Side-chain changes in a minibinder against an archaeal pyridoxamine 5'-phosphate oxidase domain protein

The target was an archaeal pyridoxamine 5'-phosphate oxidase N-terminal domain-containing protein, possibly represented here by a single domain. Its site lay mostly across β-strands, with adjoining loops and a helical segment, and mixed hydrophobic side chains with charged ones.

Target sequence: MLMLSKEKMDFLKEARVGRIATIGYKNLHLVPICYAYDERNFYIATDKESVKAKNLRKNPEAVLLIDEYFEDWSKLKGIMIKGKVEIIEKGEEFKYGKDLLYKKYPQYEKEVPIKEGESVILKLEPKKIISWGWK

Starting minibinder, 63 residues: MDFKDYSRIMVKRMREESPDMTDDDELFLVALLYHHFRAAGDPDGKLAGQPLVLTFEKVEALM

Folding the sequences together gives this model.
């Protein structure tokens, strides 16, 4: 069981932008993403034909970084989450991930609707969590 | 500010706070930090949302 303090869980729930790395052929693909965190898993919506989705079909490992920049470098902090992604194409889990994202980002539905058949939900299950700047 | 200086500070801090951090963990961290650093350093804001593709050789060169 991965253990996170309440302060770290709150940070993960409140941050608006993360960065995800997925594994391609001899490379890493890196992109910012919106995500929702329910204290167990991270949920990300993406086009079903996106590079990150294609990479994850071949290698389900992903790394998520949520960090905060300060000009005073002694205050820099962040959390890196390594985990395994399940790609959700439809059904109740798709709706669950979609609803979490729409709740966290009220503008999301209007700007980039999440639709079965066009989008997939990436459900990232954390396997290792590394944090810095909390001590 | 030089990225290598920045990333080395962050890696040191992470290894001190997470002694089970591996070389693979460091590789991902450096790559993800580099993405953020490039976006933050772009005065036109053009890099903020852009994907970045890094070969493993390029990531190692950043370390």
């Amino acid at each position: 069981m991965l253990m996170l303090s309440k302060e770290k869980m709150d940070f993960l729930k409140e941050a608006r932008v993360g960065r995800i790395a997925t594994i391609g052929y001899k490379n890493l693909h890196l992109v910012p993403i919106c995500y929702a965190y329910d204290e167990r898993n991270f949920y990300i919506a993406t086009d079903k034909e996106s590079v990150k989705a294609k990479n994850l079909r071949k290698n389900p490992e992903a790394v998520l970084l949520i960090d905060e920049y300060f000009e005073d470098w002694s205050k820099l902090k962040g959390i890196m989450i390594k985990g395994k992604v399940e790609i959700i194409e439809k059904g109740e889990e798709f709706k669950y991930g979609k609803d979490l994202l729409y709740k966290k980002y009220p503008q999301y539905e209007k700007e980039v609707p999440i639709k079965e058949g066009e989008s997939v939900i990436l459900k990232l299950e954390p396997k290792k969590i590394i944090s810095w700047g909390w001590k | 500010m030089d990225f290598k200086d920045y990333s080395r500070i962050m890696v040191k801090r992470m290894r001190e706070e997470s002694p089970d951090m591996t070389d693979d963990d460091e590789l991902f961290l450096v790559a993800l930090l580099y993405h953020h650093f490039r976006a933050a350093g772009d005065p036109d804001g053009k890099l903020a949302g852009q994907p970045l593709v890094l070969t493993f050789e390029k990531v190692e060169a950043l370390m």

The binder met this site mainly through its first two helices and a short strand. All structures and binding outcomes described here were predicted computationally, and none was measured. Each variant made one change to the parent, meaning the best design up to that point.

1. Phe56→Tyr altered a residue in the binder's third helix that rested against target Lys26, Asn27 and Leu28. With this change, predicted binding held steady, and the parent was kept. Tyrosine touched the same residues, suggesting that the ring did the work and the hydroxyl added little.

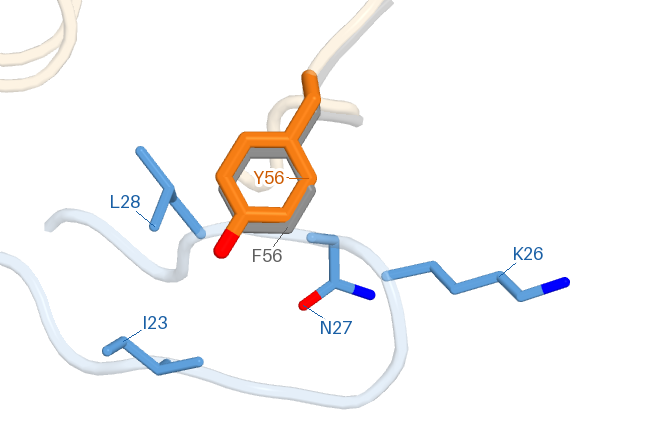
Phe56→Tyr, with the old side chain in gray, the new one in orange, and target Ile23, Lys26, Asn27 and Leu28 in blue. Dashes in these pictures mark polar contacts in a single prediction; the discussion ignores those that don't recur across predictions.

2. His35→Ser replaced a second-helix histidine that hydrogen-bonded to target Arg19 and contacted Leu30, Val31 and Pro32. The change left the modelled complex about as stable as before and was not adopted. Serine only grazed target Arg19 and Leu30, while binder Met14 gained contact with target Met80. The histidine apparently contributed less than its contacts implied.

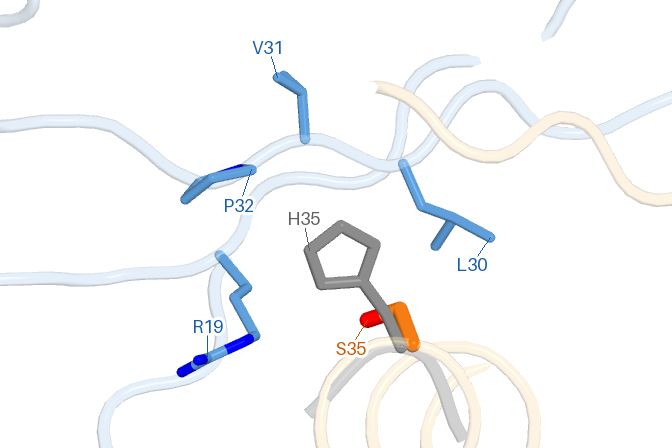
His35→Ser beside target Arg19, Leu30, Val31 and Pro32.

3. Ala31→Asn changed a second-helix residue whose methyl group sat against target Leu30. With asparagine in place, predicted binding fell sharply, and alanine stayed. The variant could not be placed reliably on the target, so its contacts were unknown. A larger, polar group probably fitted poorly against the leucine, where it would shed water without gaining good hydrogen bonds.

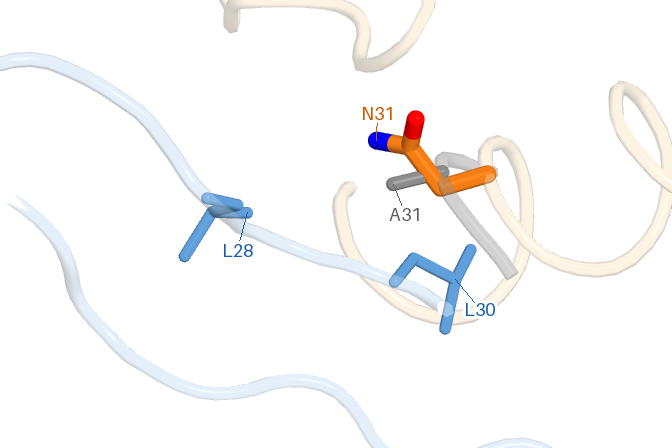
Ala31→Asn with target Leu28 and Leu30.

4. Pro51→Ile changed the loop just before the binder's strand, where proline touched target His29 and Val31. This variant was predicted to be a weaker binder than the parent and was dropped. Its bound arrangement was uncertain. One possibility was that isoleucine, which branches close to the backbone, disturbed the approach to the strand.

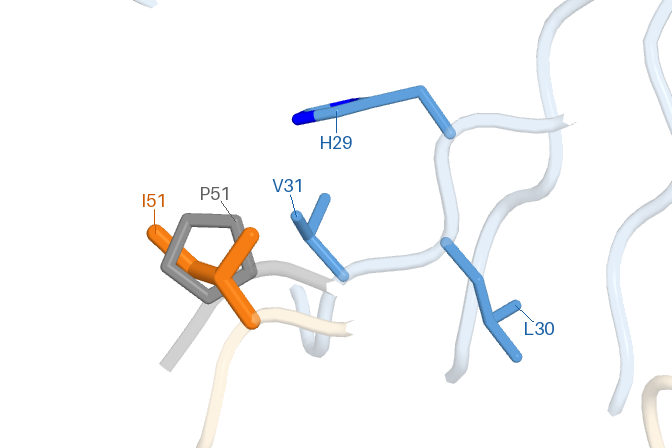
Pro51→Ile near target His29, Leu30 and Val31.

5. Pro51→Glu put an acidic side chain at the same loop position, next to target His29 and Val31. Computed binding held steady versus the parent, which kept its proline. Glutamate preserved both contacts and added a hydrogen bond to target His29, for no net gain. The proline ring thus seemed dispensable, and a flexible replacement may have been easier to accommodate than isoleucine.

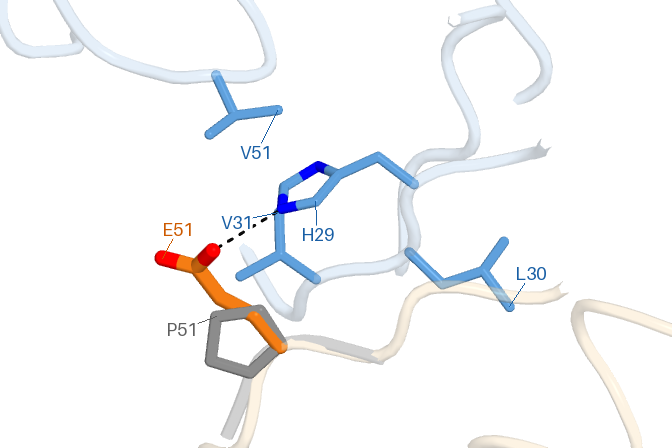
Pro51→Glu with target His29, Leu30, Val31 and Val51.

6. His35→Asp exchanged the histidine lying against target Arg19, Leu30, Val31 and Pro32 for a short acid. It made for an essentially unchanged binder in the prediction and was not retained. Aspartate formed a salt bridge with target Arg19 and still touched Leu30, while binder Arg13 lost its hydrogen bond to the backbone of target Leu76. The charge pair may only have repaid the cost of displacing water.

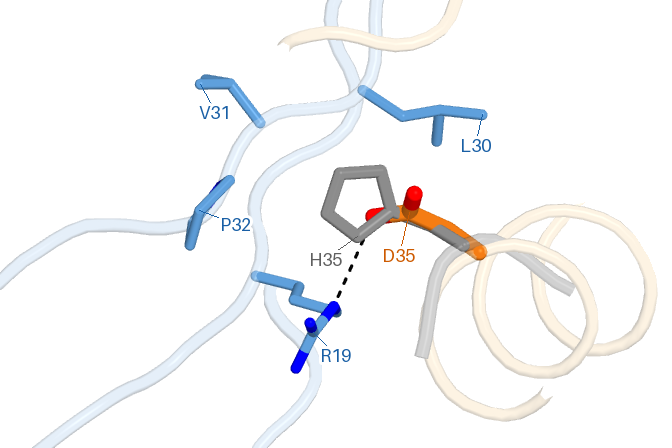
His35→Asp beside target Arg19, Leu30, Val31 and Pro32.

7. Tyr6→Phe removed the hydroxyl from a first-helix ring nestled against target Tyr69, Trp73 and Leu76. With this change, modelled binding stayed about the same, and tyrosine remained. Phenylalanine kept those contacts, so the ring seemed sufficient. Binder Ser18 gained a hydrogen bond to the backbone of target Ser131, while binder Arg13 lost its bond to target Leu76.

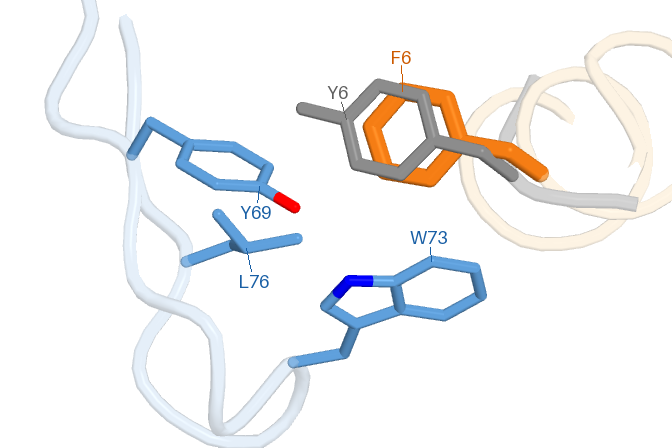
Tyr6→Phe among target Tyr69, Trp73 and Leu76.

8. Ile9→Met changed a first-helix residue that leaned on target Trp73. The predicted stability of the complex was essentially unchanged, and the parent stood. Methionine met the same tryptophan, which suggested that either hydrophobic shape could cover this part of the ring.

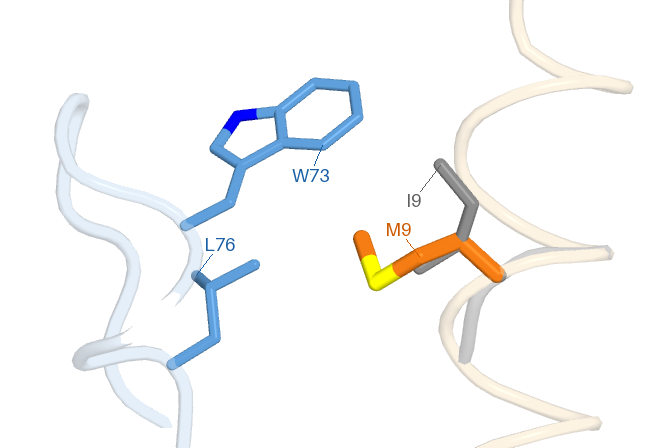
Ile9→Met with target Trp73 and Leu76.

9. Thr55→Ser removed a methyl group from a strand residue that only brushed target Lys26 and Asn27. With serine in place, expected binding stayed level, so threonine was kept. Serine was just as peripheral. A backbone hydrogen bond appeared between binder Phe56 and target Lys26, without evident benefit.

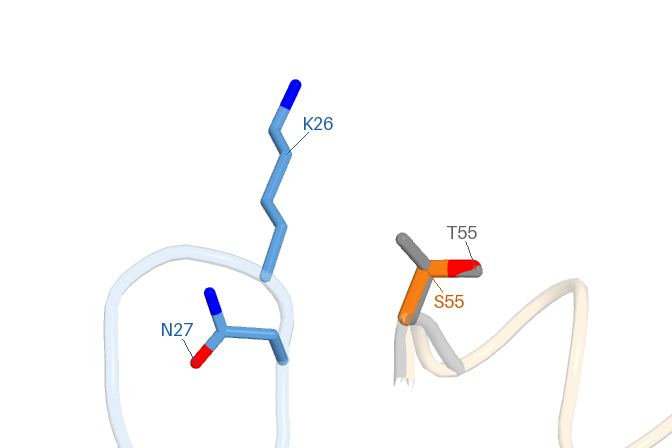
Thr55→Ser near target Lys26 and Asn27.

10. Leu52→Met altered a strand residue that lay against target Leu30 and shared a backbone hydrogen bond with it. The variant was predicted to bind about as well as the parent and was set aside. Both interactions survived, probably because methionine offered similar hydrophobic bulk while the main chain maintained the strand pairing.

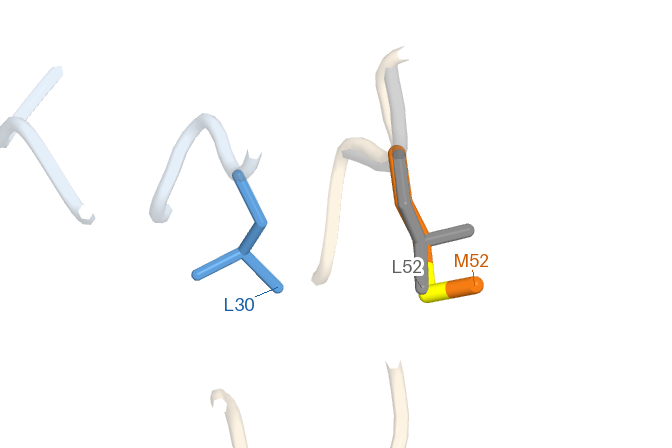
Leu52→Met beside target Leu30.

11. Ala31→Glu replaced the second-helix alanine touching target Leu30 with a longer, acidic residue. Predicted binding deteriorated greatly versus the parent, and the change was discarded. No dependable bound structure emerged. Together with the asparagine result, this pointed to a tight, nonpolar spot, although neither variant separated the effect of size from that of polarity.

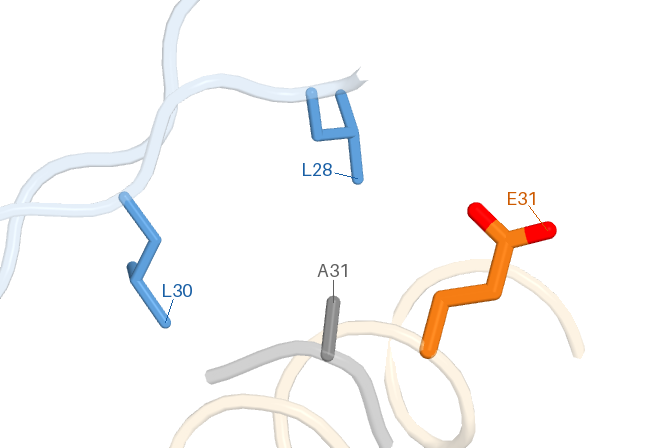
Ala31→Glu with target Leu28 and Leu30.

12. His36→Phe replaced a second-helix histidine that contacted target Arg19 and hydrogen-bonded to Asp67. It made for a binder of similar predicted strength, and histidine stayed. Phenylalanine lay against target Arg19 and Tyr69, perhaps trading the polar bond for aromatic contact. Binder His35 lost its hydrogen bond to target Arg19, while binder Ser18 gained one to the backbone of target Ser131.

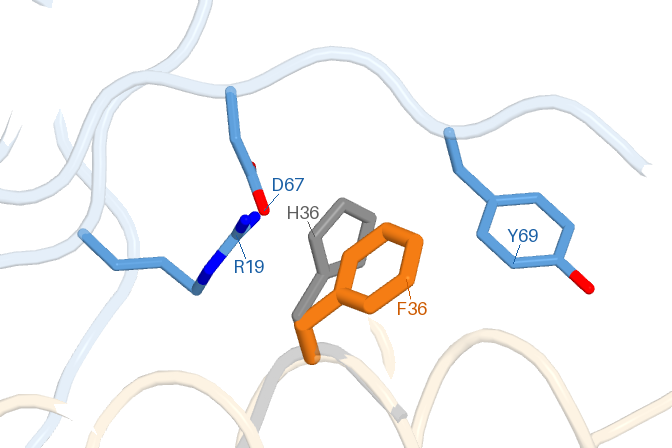
His36→Phe among target Arg19, Asp67 and Tyr69.

13. Leu27→Met changed a second-helix residue that scarcely reached target Leu28. With this change, computed binding held steady, and the parent was retained. Methionine made equally faint contact, which may explain the result. New hydrogen bonds from binder Ser18 and Phe56 to the backbone of target Ser131 and Lys26, respectively, brought no clear advantage.

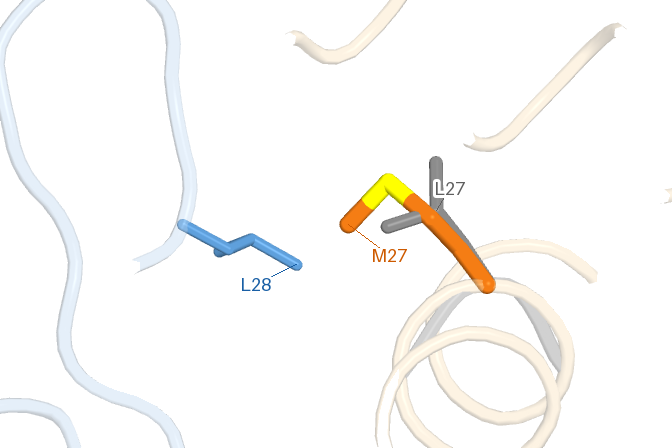
Leu27→Met near target Leu28.

14. Met10→Ile altered a first-helix residue that contacted target Leu76 and Trp132. The change was predicted to stabilize the complex, and this variant became the parent. Isoleucine kept both partners. Binder Met14 gained contact with target Ser131, and binder Leu33 with target Trp132, although binder Arg13 lost its hydrogen bond to target Leu76. The shorter, stiffer side chain may have let both helices settle more snugly.

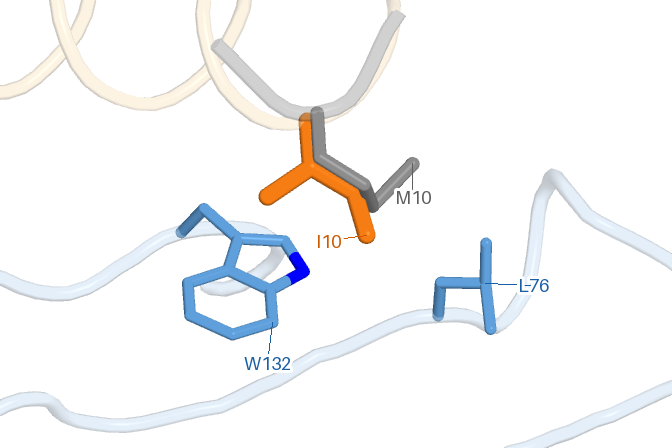
Met10→Ile with target Leu76 and Trp132.

15. Phe56→Asp substituted a small acid for the third-helix ring lying along target Lys26, Asn27 and Leu28. With aspartate in place, predicted binding fell, so phenylalanine stayed. Aspartate made only glancing contact with target Lys26. Binder Leu33 and His36 lost packing against target Trp132 and Asp67, respectively, while binder His35 gained contact with target Val31. Since tyrosine had been tolerated, losing the broad ring surface was the likely cause.

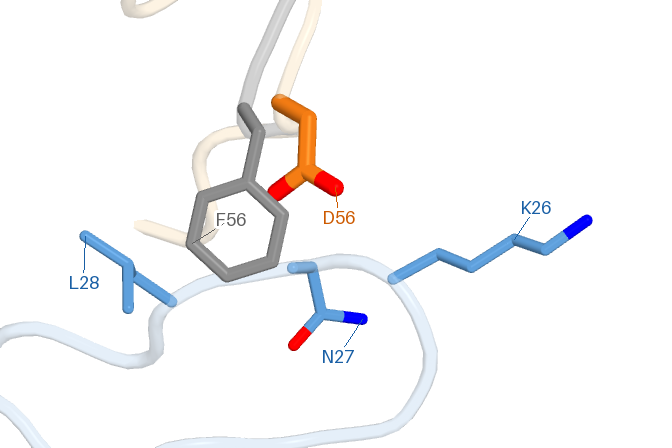
Phe56→Asp beside target Lys26, Asn27 and Leu28.

16. Leu27→Phe placed a ring where the second-helix leucine only skimmed target Leu28. This variant was a stronger binder in the prediction and became the parent, carrying Ile10 with it. Phenylalanine made full contact with target Leu28. Its wide, flat side chain probably closed a gap that neither leucine nor methionine had filled.

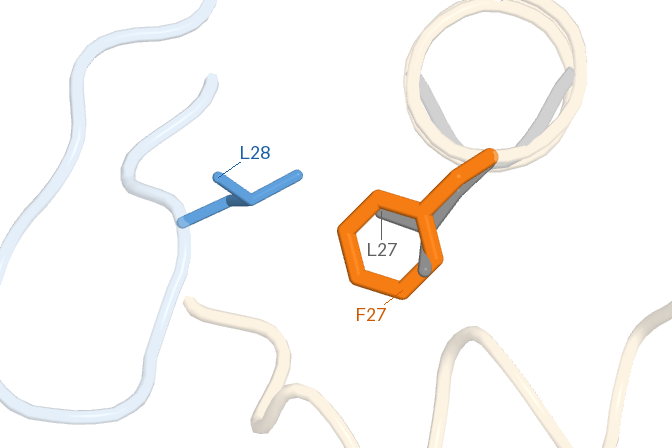
Leu27→Phe near target Leu28.

17. Met14→Ala shortened a first-helix side chain that touched target Ile130, Ser131 and Trp132. Modelled binding improved over the parent, and the change was carried forward. Alanine touched only Trp132, but binder Ser18 and Met21 gained contact with target Ile130, while binder Leu33 lost its contact with Trp132. Removing bulk may have allowed the loop after the helix to lie closer to the target's strand.

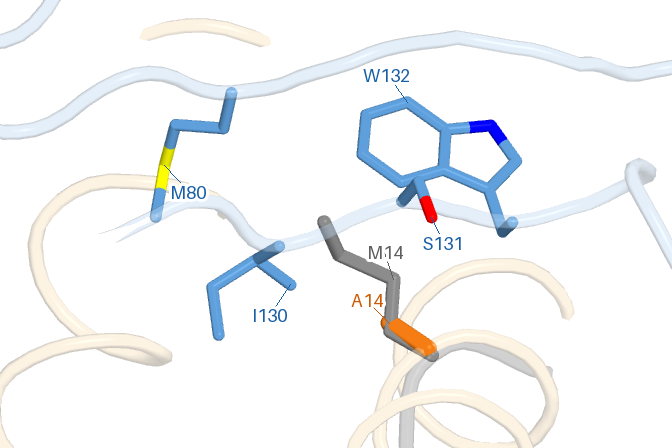
Met14→Ala with target Met80, Ile130, Ser131 and Trp132.

18. Gly41→Asn added a side chain late in the second helix, where glycine had no consistent contact with the target. It made for a better predicted binder and was kept. Asparagine hydrogen-bonded to target Tyr69, which plausibly secured this end of the helix and extended the interface.

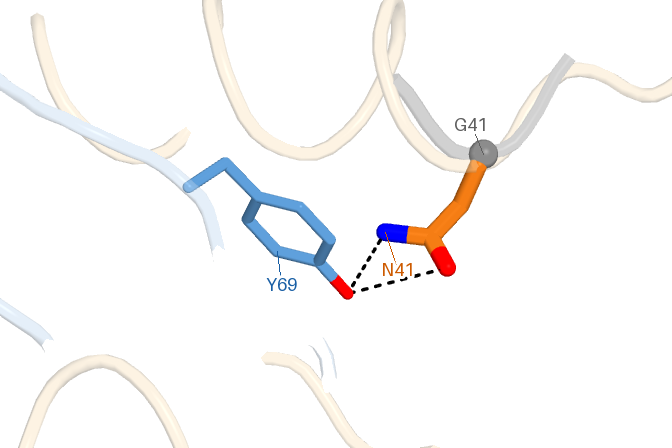
Gly41→Asn beside target Tyr69.

The best design overall combined Met10→Ile, Met14→Ala, Leu27→Phe and Gly41→Asn. It was predicted to bind far better than the starting design, and its interface was modelled with confidence.

Final sequence: MDFKDYSRIIVKRAREESPDMTDDDEFFLVALLYHHFRAANDPDGKLAGQPLVLTFEKVEALM

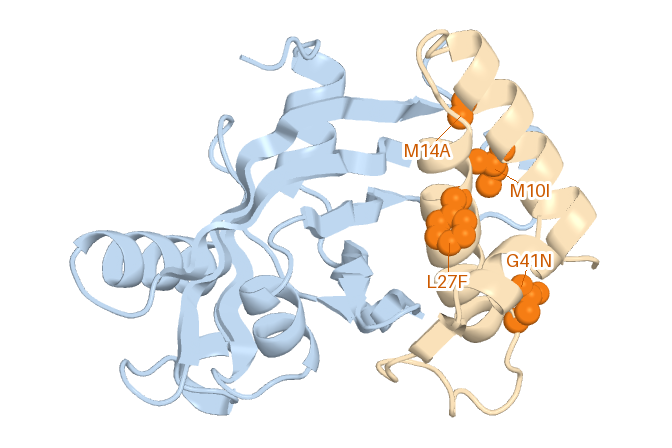
The whole final complex, with the target in pale blue, the binder in pale orange and the side chains that differ from the start as orange spheres.

Taken together, the predictions favored a closely fitted hydrophobic interface with polar contacts around it. On the binder's first helix, that meant an aromatic ring at position 6 and a hydrophobic residue at 9 against target Trp73, with compact Ile10 and small Ala14 against target Trp132. On the second helix, they favored Phe27 against target Leu28, Ala31 against target Leu30, and Asn41 within hydrogen-bonding reach of target Tyr69. Binder position 56 suited either phenylalanine or tyrosine along target Lys26 to Leu28.

Other contacts appeared in both the starting and final models, although their individual worth was untested. Binder Phe28, Leu29 and Leu32 covered the target's hydrophobic strand surface, and binder Asp25 formed salt bridges with target Lys82 and Lys128. The backbone of binder residues 52 and 54 paired with target Leu30 and Leu28.

The predictions most strongly disfavored larger polar residues at binder position 31, and also penalized isoleucine at 51 and aspartate at 56. Position 35 was permissive, and neither a salt bridge there nor an added hydrogen bond at 51 improved expected binding. Above all, the models favored side chains sized to the space available, with more bulk facing target Leu28 and less facing target Trp132.